An arginine in a loop of the target, an ester cyclase from Rhodospirillales, stood out at this site: side chains from two helices of a 90-residue minibinder gathered around it. No experiment was performed, and all structures and effects on binding were predicted by a model.

Target sequence: MALLRATKAKSREGSVSDQTESHKALIRAHYEATINHFDPAKIDAQVAPDFVDHGSPGEAVRGPTGVKSQIASLHAAFPDLHVVVVDMIAEGDRVAVRSRFRGTHRGPFRGITPTGARIDVTGTFFWAIERGRIKERWGLLDTQCLLRQLGVP

Starting binder sequence: MSSFIKRTRRTKRTLEKRYEELKKEGAGLSDDPELRELLRMIEKSFDILEKALDDSEESDDDLPEEDFNILVRSIRYNLGQYIKNLRKRQ

Computed backbone of the complex, before any changes:
């Protein structure tokens, strides 16, 4: 009885830890496929067809195509774009990430001509995962900091 | 393969030839950190454009033409920056 319970508890704890680590690994791989590199095949595998990024009101990014379009625009604006994960926690089907985005403004960005300015901004994002794929995202970059770094009033 | 994709690949090849010419012109300054960083950015931008073009040919995932045009504009801008900075050192 005691041995069977201990074995069962250990198995259940290991299974929960494996799922949580799998969700964290998916989000880390997603940052690699989108920000640190550009890998359309991995984006297609990682992102649910009905994915929604609940970013700015009225202009949600949708599906793998929406992700690729958003990321292509960012890489055009910041060819040296890079992200470092600062904090990551996960529970159930949710992952929360605090990250640092760095780059140099050397291409078109939201109607702003290249300034040559370096950016270093924090982003905080909350991710929902469903059936091993990224289903939803909420969160924001520090836009005030970003605009200040670009020299925009 | 669409005519836009064919034209964009031709543009990419033309820009790559110009890039190689500029790299040769700047070969005596290969240790300059600012010039090296610009070259690295340009190379990454070519890689991204190539991957975006390949994705459009290999799947039914169609990125807007605007996305390709923005990538091309970024490459042209940074080639211009490389030229400007190279001439400052000569």
């Amino acid at each position: 009885m005691a041995l069977l319970r201990a074995t069962k508890a250990k198995s259940r704890e290991g299974s929960v830890s494996d799922q949580t680590e799998s969700h964290k690994a998916l989000i880390r791989a997603h940052y690699e496929a989108t920000i640190n590199h550009f890998d359309p095949a991995k984006i297609d595998a990682q992102v649910a067809p009905d994915f929604v990024d609940h970013g700015s009101p009225g202009e949600a990014v949708r599906g793998p195509t929406g992700v690729k379009s958003q990321i292509a625009s960012l890489h055009a604006a910041f060819p040296d774009l890079h992200v470092v994960v600062v904090d990551m926690i996960a529970e159930g089907d949710r992952v929360a990430v605090r990250s640092r985005f760095r780059g140099t403004h050397r291409g078109p960005f939201r109607g702003i001509t290249p300034t040559g300015a370096r950016i270093d901004v924090t982003g905080t994002f909350f991710w929902a995962i469903e059936r091993g794929r990224i289903k939803e995202r909420w969160g924001l970059l520090d836009t005030q900091c970003l605009l200040r770094q670009l020299g925009v009033p | 393969m669409s005519s836009f994709i064919k034209r964009t690949r031709r543009t990419k090849r033309t820009l790559e030839k110009r890039y190689e010419e500029l790299k040769k012109e700047g070969a005596g300054l290969s240790d300059d950190p600012e010039l090296r960083e610009l070259l690295r950015m340009i190379e990454k931008s070519f890689d991204i454009l190539e991957k975006a073009l390949d994705d459009s040919e290999e799947s039914d995932d169609d990125l807007p033409e605007e996305d390709f045009n923005i990538l091309v504009r970024s490459i042209r801008y940074n080639l211009g920056q490389y030229i400007k900075n190279l001439r400052k050192r000569q």

That arginine, target Arg106, lay against binder Leu38 and Met41 from helix 2 and Tyr77 and Asn78 from helix 3. Helix 2 continued past target Phe38 and Pro40, while the following loop and the beginning of helix 3 met the target's helical stretch from Thr65 to Ala76.

## Trial 1: I48L

Our calculations indicated that I48L strongly disfavored complex formation with the target. Binder Ile48, in helix 2, had rested against target Phe38 and His75, but the leucine variant could not be placed reliably. Leucine has the same volume as isoleucine but branches one carbon farther from the backbone, which suggested that shape mattered here as well as hydrophobicity. The starting design was retained.

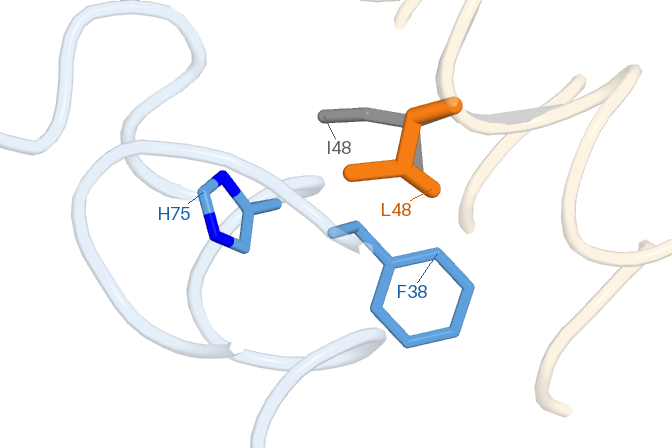
The I48L replacement beside target Phe38 and His75, with the old side chain in gray, the new one in orange and target residues in blue. The close-ups each come from a single predicted structure, whose polar contacts are dashed; the description keeps to bonds found in a majority of the models.

## Trial 2: L71D, S74T and Y77M

With L71D, S74T and Y77M, predicted binding deteriorated sharply versus the best design so far. In binder helix 3, Leu71 and Ser74 had touched target Ala76, the serine also hydrogen bonding to its backbone, while Tyr77 had lain against target Arg106 and Pro114. No dependable binding arrangement emerged, and the set was discarded. A carboxylate beside the alanine's methyl group may have been costly, although the three effects could not be separated.

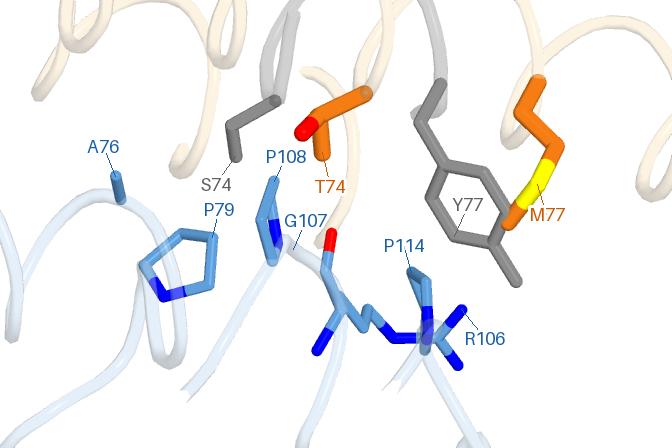
S74T and Y77M, overlaid on the earlier design's pose, near target Ala76, Arg106 and Pro114.

## Trial 3: M41V, I70E and N78D

Once the binder acquired M41V, I70E and N78D, the complex was expected to be much less stable. Binder Met41 had spanned target Pro79, Asp80 and Arg106. In helix 3, Ile70 had contacted target Ala76 and Pro108, and Asn78 had hydrogen bonded to the target backbone at Arg106. The variant's position was uncertain, and it was dropped. Valine's shorter reach or aspartate's lack of a side-chain hydrogen bond donor might have contributed, but no replacement was tested alone.

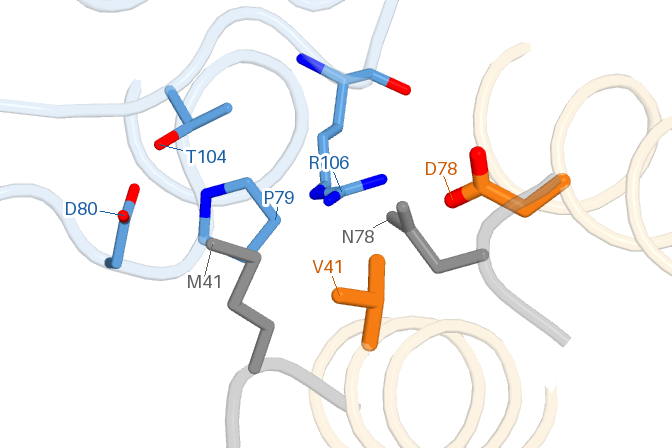
M41V and N78D with target Pro79, Asp80, Thr104 and Arg106.

## Trial 4: I48W, K51Y and S74W

With I48W, K51Y and S74W in place, the binder was predicted to bind far worse. It also adopted a different pose. Binder Trp48 left target Phe38 and His75 for Thr124, Phe126, Trp138 and Leu140, and binder Trp74 left target Ala76 for a patch including Ile89, Arg98 and Phe126. Binder Lys51 in helix 2 had touched target Phe38 and Pro40, whereas the tyrosine found no lasting partner. The original interface probably could not accommodate so much combined bulk, and none of the three was kept.

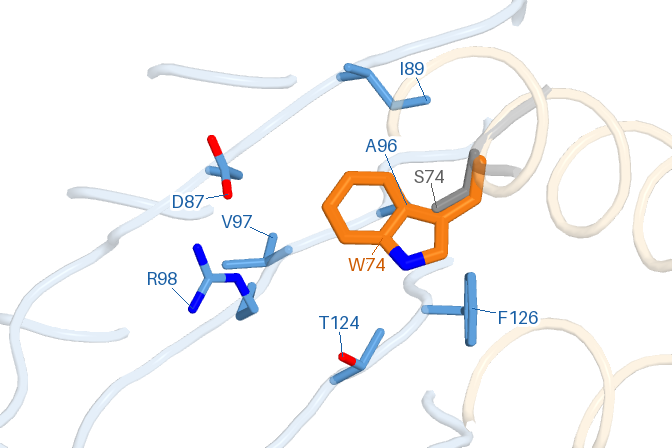
S74W, with the old binder overlaid on the new pose, among target residues including Ile89, Arg98 and Phe126.

## Trial 5: D55E

The calculations indicated that D55E greatly disfavored complex formation. Binder Asp55, in helix 2, had touched target Pro40 and formed a salt bridge with target Lys68, close to the like charge of target Asp44. Glutamate, one methylene longer, preserved all these relationships, so the contacts did not explain the loss. Aspartate stayed.

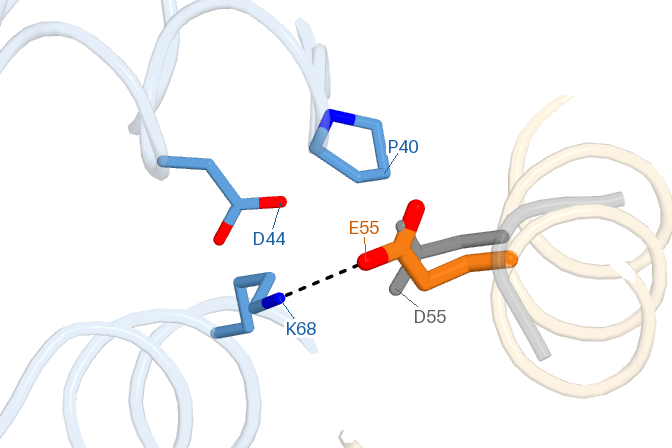
D55E beside target Pro40, Asp44 and Lys68.

## Trial 6: M41K, D55N and P64S

After M41K, D55N and P64S, modelled binding fell far below that of the best design so far. Binder Lys41 gained a salt bridge to target Asp80 but brought a positive charge near target Arg106, against which binder Leu38 and Asn78 no longer packed. Binder Asn55 traded the aspartate's salt bridge for hydrogen bonds to target Asp44 and Lys68, and Ser64 in the binder loop lost proline's marginal contact with target Ser69. Disturbance around the arginine was one plausible cause among several. The set was rejected.

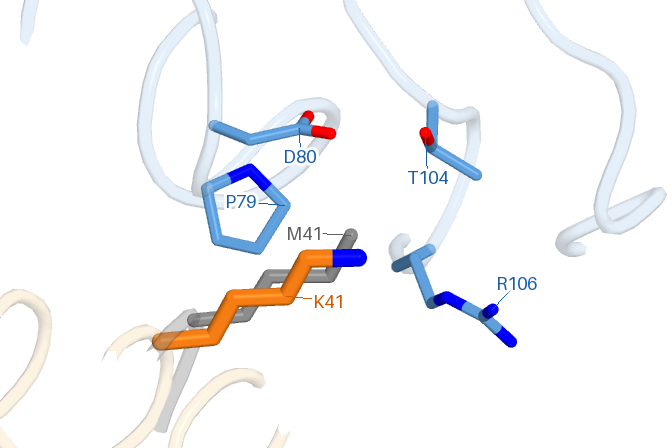
M41K with target Pro79, Asp80, Thr104 and Arg106.

## Trial 7: M41G, A52K and P64G

A binder carrying M41G, A52K and P64G was expected to form a far less stable complex. It had no well-defined position on the target and was set aside. Glycine at binder position 41 removed the side chain that had covered target Pro79, Asp80 and Arg106. Binder Ala52 in helix 2 and Pro64 had only grazed target Phe38 and Ser69, respectively. Lost packing, crowding by lysine and the flexibility of two glycines could each have played a part.

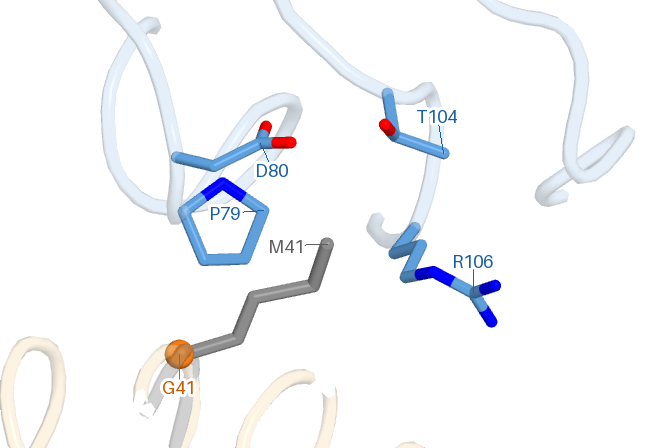
M41G, overlaid on the earlier design's pose, near target Pro79, Asp80 and Arg106.

## Trial 8: L38Q and N78F

With L38Q and N78F in place, the binder bound much worse in the model. Both original side chains had leaned on target Arg106, and the variant yielded no trustworthy pose. Glutamine made a nonpolar contact position polar, while phenylalanine could not reproduce asparagine's hydrogen bond to the target backbone. Either might have been responsible, and the starting design remained.

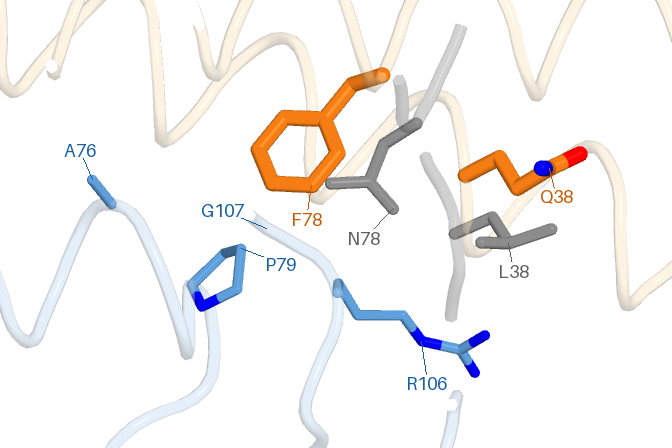
N78F and L38Q near target Ala76, Pro79, Arg106 and Gly107.

## Trial 9: D61E and I70E

Our calculations indicated that D61E and I70E together favored complex formation. In the binder loop, Glu61 kept the hydrogen bond to target Thr65, losing both a salt bridge with target Lys68 and an unfavorable approach to target Asp44. Binder Glu70 gave up target Ala76 but still touched Pro108 and added a hydrogen bond to Ser73. Binder Asp67 also gained a hydrogen bond to target Ser73 and contact with Ala72.

Reduced repulsion and new polar contacts may have shared in the gain, and both replacements were carried forward. I70E had also appeared in trial 3, a reminder that a losing combination did not rule out each of its members.

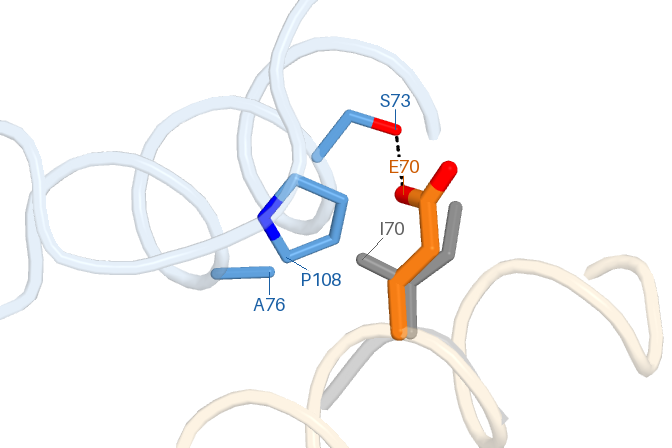
I70E beside target Ser73, Ala76 and Pro108.

## Trial 10: I48V

With I48V, predicted binding improved over the best design so far. Binder Val48 contacted target Phe38 and His75 just as isoleucine had, so the contacts alone did not account for the gain. Valine and isoleucine both branch at the beta carbon, unlike the leucine of trial 1, suggesting that this spot suited a compact, beta-branched side chain. I48V was kept.

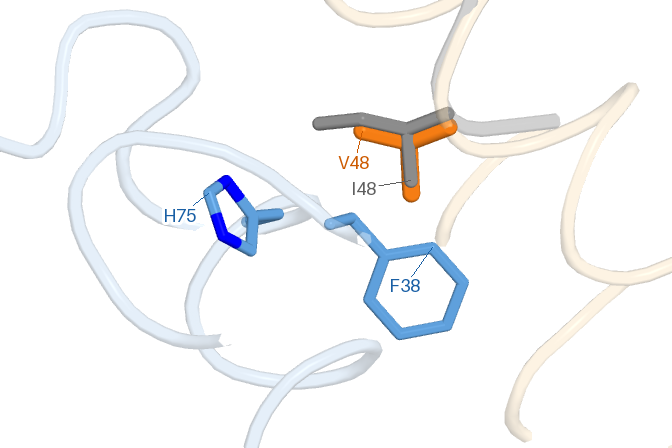
I48V beside target Phe38 and His75.

## Trial 11: M41Y

When the binder acquired M41Y, the complex was expected to be about as stable as before. Binder Tyr41 preserved the packing against target Pro79, Asp80 and Arg106 and reached Thr104 with a hydrogen bond. Elsewhere, binder Glu37 no longer sat near the like charge of target Asp80, but binder Leu38 lost target Arg106, and binder Lys44 lost its hydrogen bond to the backbone of target Asn36. Gains and losses apparently cancelled, and methionine was retained.

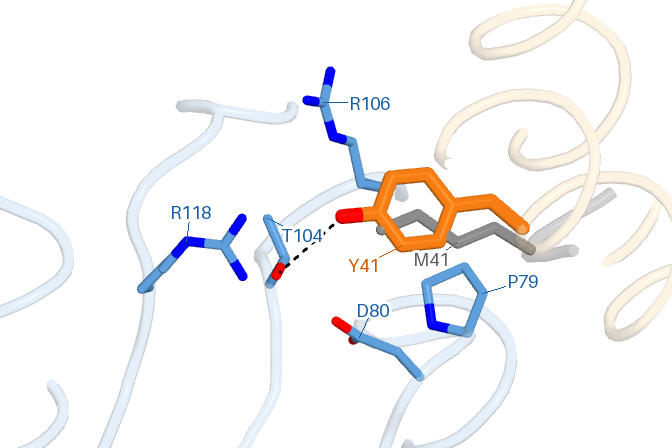
M41Y with target Pro79, Asp80, Thr104, Arg106 and Arg118.

## Trial 12: E37S, K51E and L63G

With E37S, K51E and L63G in place, the binder was predicted to hold the target far more weakly. In the best design so far, Glu37 in helix 2 had formed a salt bridge with target Arg118, Lys51 had lain along target Phe38 and Pro40, and Leu63 in the loop had covered target Lys68 and Ser69. The variant could not be positioned with confidence, perhaps because three separate supports changed at once. It was discarded.

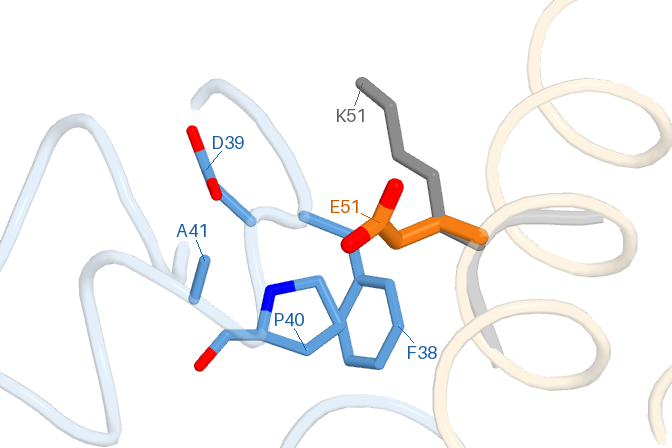
K51E, overlaid on the earlier design's pose, near target Phe38, Asp39, Pro40 and Ala41.

## Trial 13: L38A and E61P

The calculations indicated that L38A and E61P were together roughly neutral toward complex formation. Binder Ala38 no longer reached target Arg106, and binder Pro61 rested against target Thr65 without a hydrogen bond. Binder Glu37 lost its salt bridge to target Arg118, and binder Ser74 lost a hydrogen bond to the backbone of target Arg106. These interactions seemed dispensable, unless a stiffer loop compensated for them. Neither replacement was adopted.

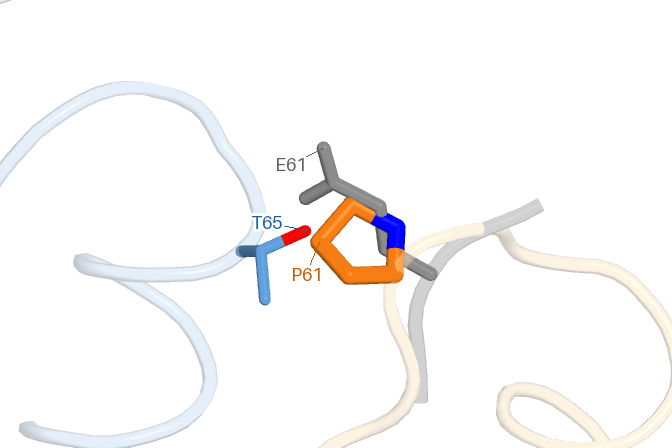
E61P beside target Thr65.

## Trial 14: E37R, E70F and R73F

Following E37R, E70F and R73F, computed binding deteriorated severely versus the best design so far. Binder Arg37 reversed a charge that had paired with target Arg118, and binder Phe70 could not hydrogen bond to target Ser73 as glutamate had. Binder Arg73, in helix 3, had only brushed target Pro108. Two new rings might have crowded that proline, but without a reliable pose the cause remained open. The set was dropped.

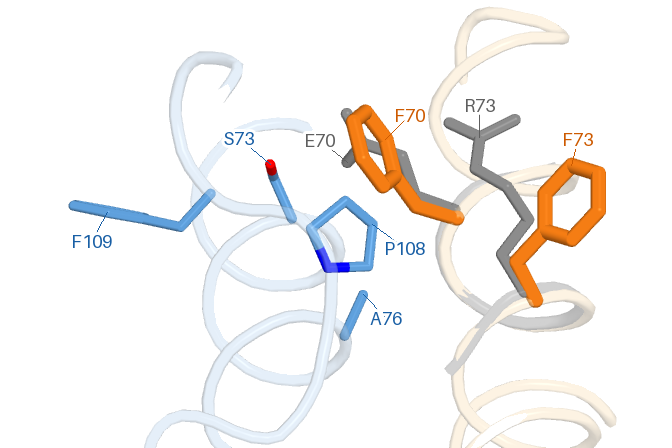
E70F and R73F, overlaid on the earlier design's pose, near target Ser73, Ala76, Pro108 and Phe109.

## Trial 15: S45V, D67V and R87K

Once the binder acquired S45V, D67V and R87K, the complex was expected to be more stable. In helix 2, Val45 packed against target Pro79, which serine had scarcely reached. In helix 3, Val67 kept contact with target Ser69 without aspartate's hydrogen bond, while position 87 had no consistent target partner before or after.

Binder Val48 gained contact with target Ala72, binder Glu61 settled against target Thr65, and binder Lys44 hydrogen bonded to target His75 instead of Asn36. Target Arg106 lost its packing with binder Leu38 and its backbone hydrogen bond with binder Ser74. Added nonpolar packing plausibly outweighed the losses, though no single replacement could be credited. All three were carried forward.

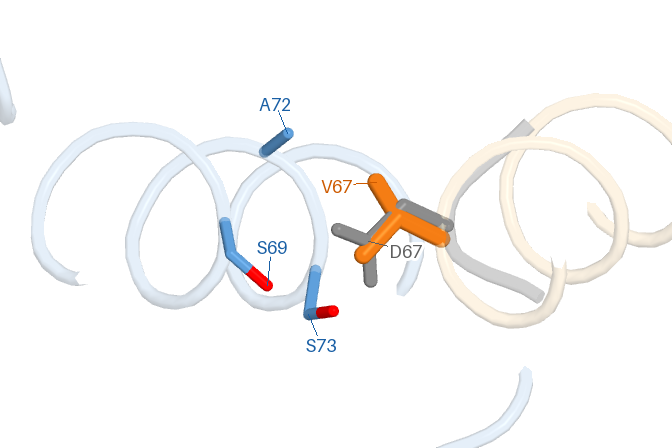
D67V beside target Ser69, Ala72 and Ser73.

## Trial 16: L38P and L71D

With L38P and L71D in place, the binder was predicted to bind much worse. Binder Leu38 had by now only skimmed target Arg106, but proline could have distorted helix 2. L71D again put a charge where leucine had met target Ala76 and, as in trial 2, no convincing pose was found. The repetition cast suspicion on the aspartate without isolating it. Both replacements were rejected.

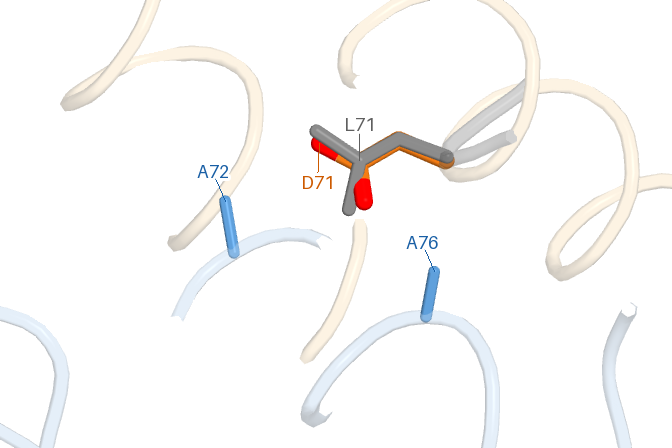
L71D, overlaid on the earlier design's pose, near target Ala72 and Ala76.

## The resulting design

The best design overall came from trial 15 and carried S45V, I48V, D61E, D67V, I70E and R87K. Its predicted binding was far better than that of the starting design, and its interface was modelled with confidence.

Final binder sequence: MSSFIKRTRRTKRTLEKRYEELKKEGAGLSDDPELRELLRMIEKVFDVLEKALDDSEESDEDLPEEVFNELVRSIRYNLGQYIKNLKKRQ

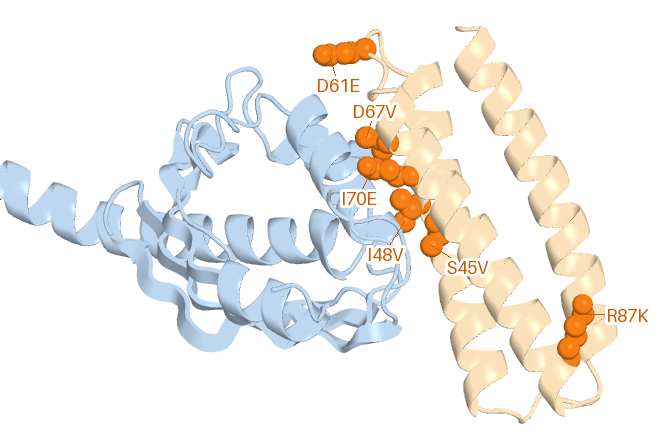
The whole final complex, with the target in pale blue, the binder in pale orange and side chains that differ from the start as orange spheres.

Along binder helix 2, the predictions favored a small, beta-branched side chain at position 48 against target Phe38, Ala72 and His75, and aspartate over glutamate at 55 beside target Lys68. Position 41 accepted a long, uncharged methionine or tyrosine across target Pro79, Asp80 and Arg106. These preferences rested on single replacements and were the clearest.

Combined replacements more tentatively favored valines at binder positions 45 and 67, against target Pro79 and Ser69, and glutamates at 61 and 70, hydrogen bonding to target Thr65 and Ser73. Every favored design also kept binder Lys51 and Leu63 for packing, Leu71 and Ser74 on target Ala76, and binder Tyr77 and Asn78 on target Arg106, with the serine and asparagine bonding to the target backbone. The predictions argued against leucine at binder position 48 and, less certainly, against lysine or a short side chain at 41, aspartate at 71, tryptophans at 48 and 74, loss of the amide at 78, and proline or glycine within helix 2.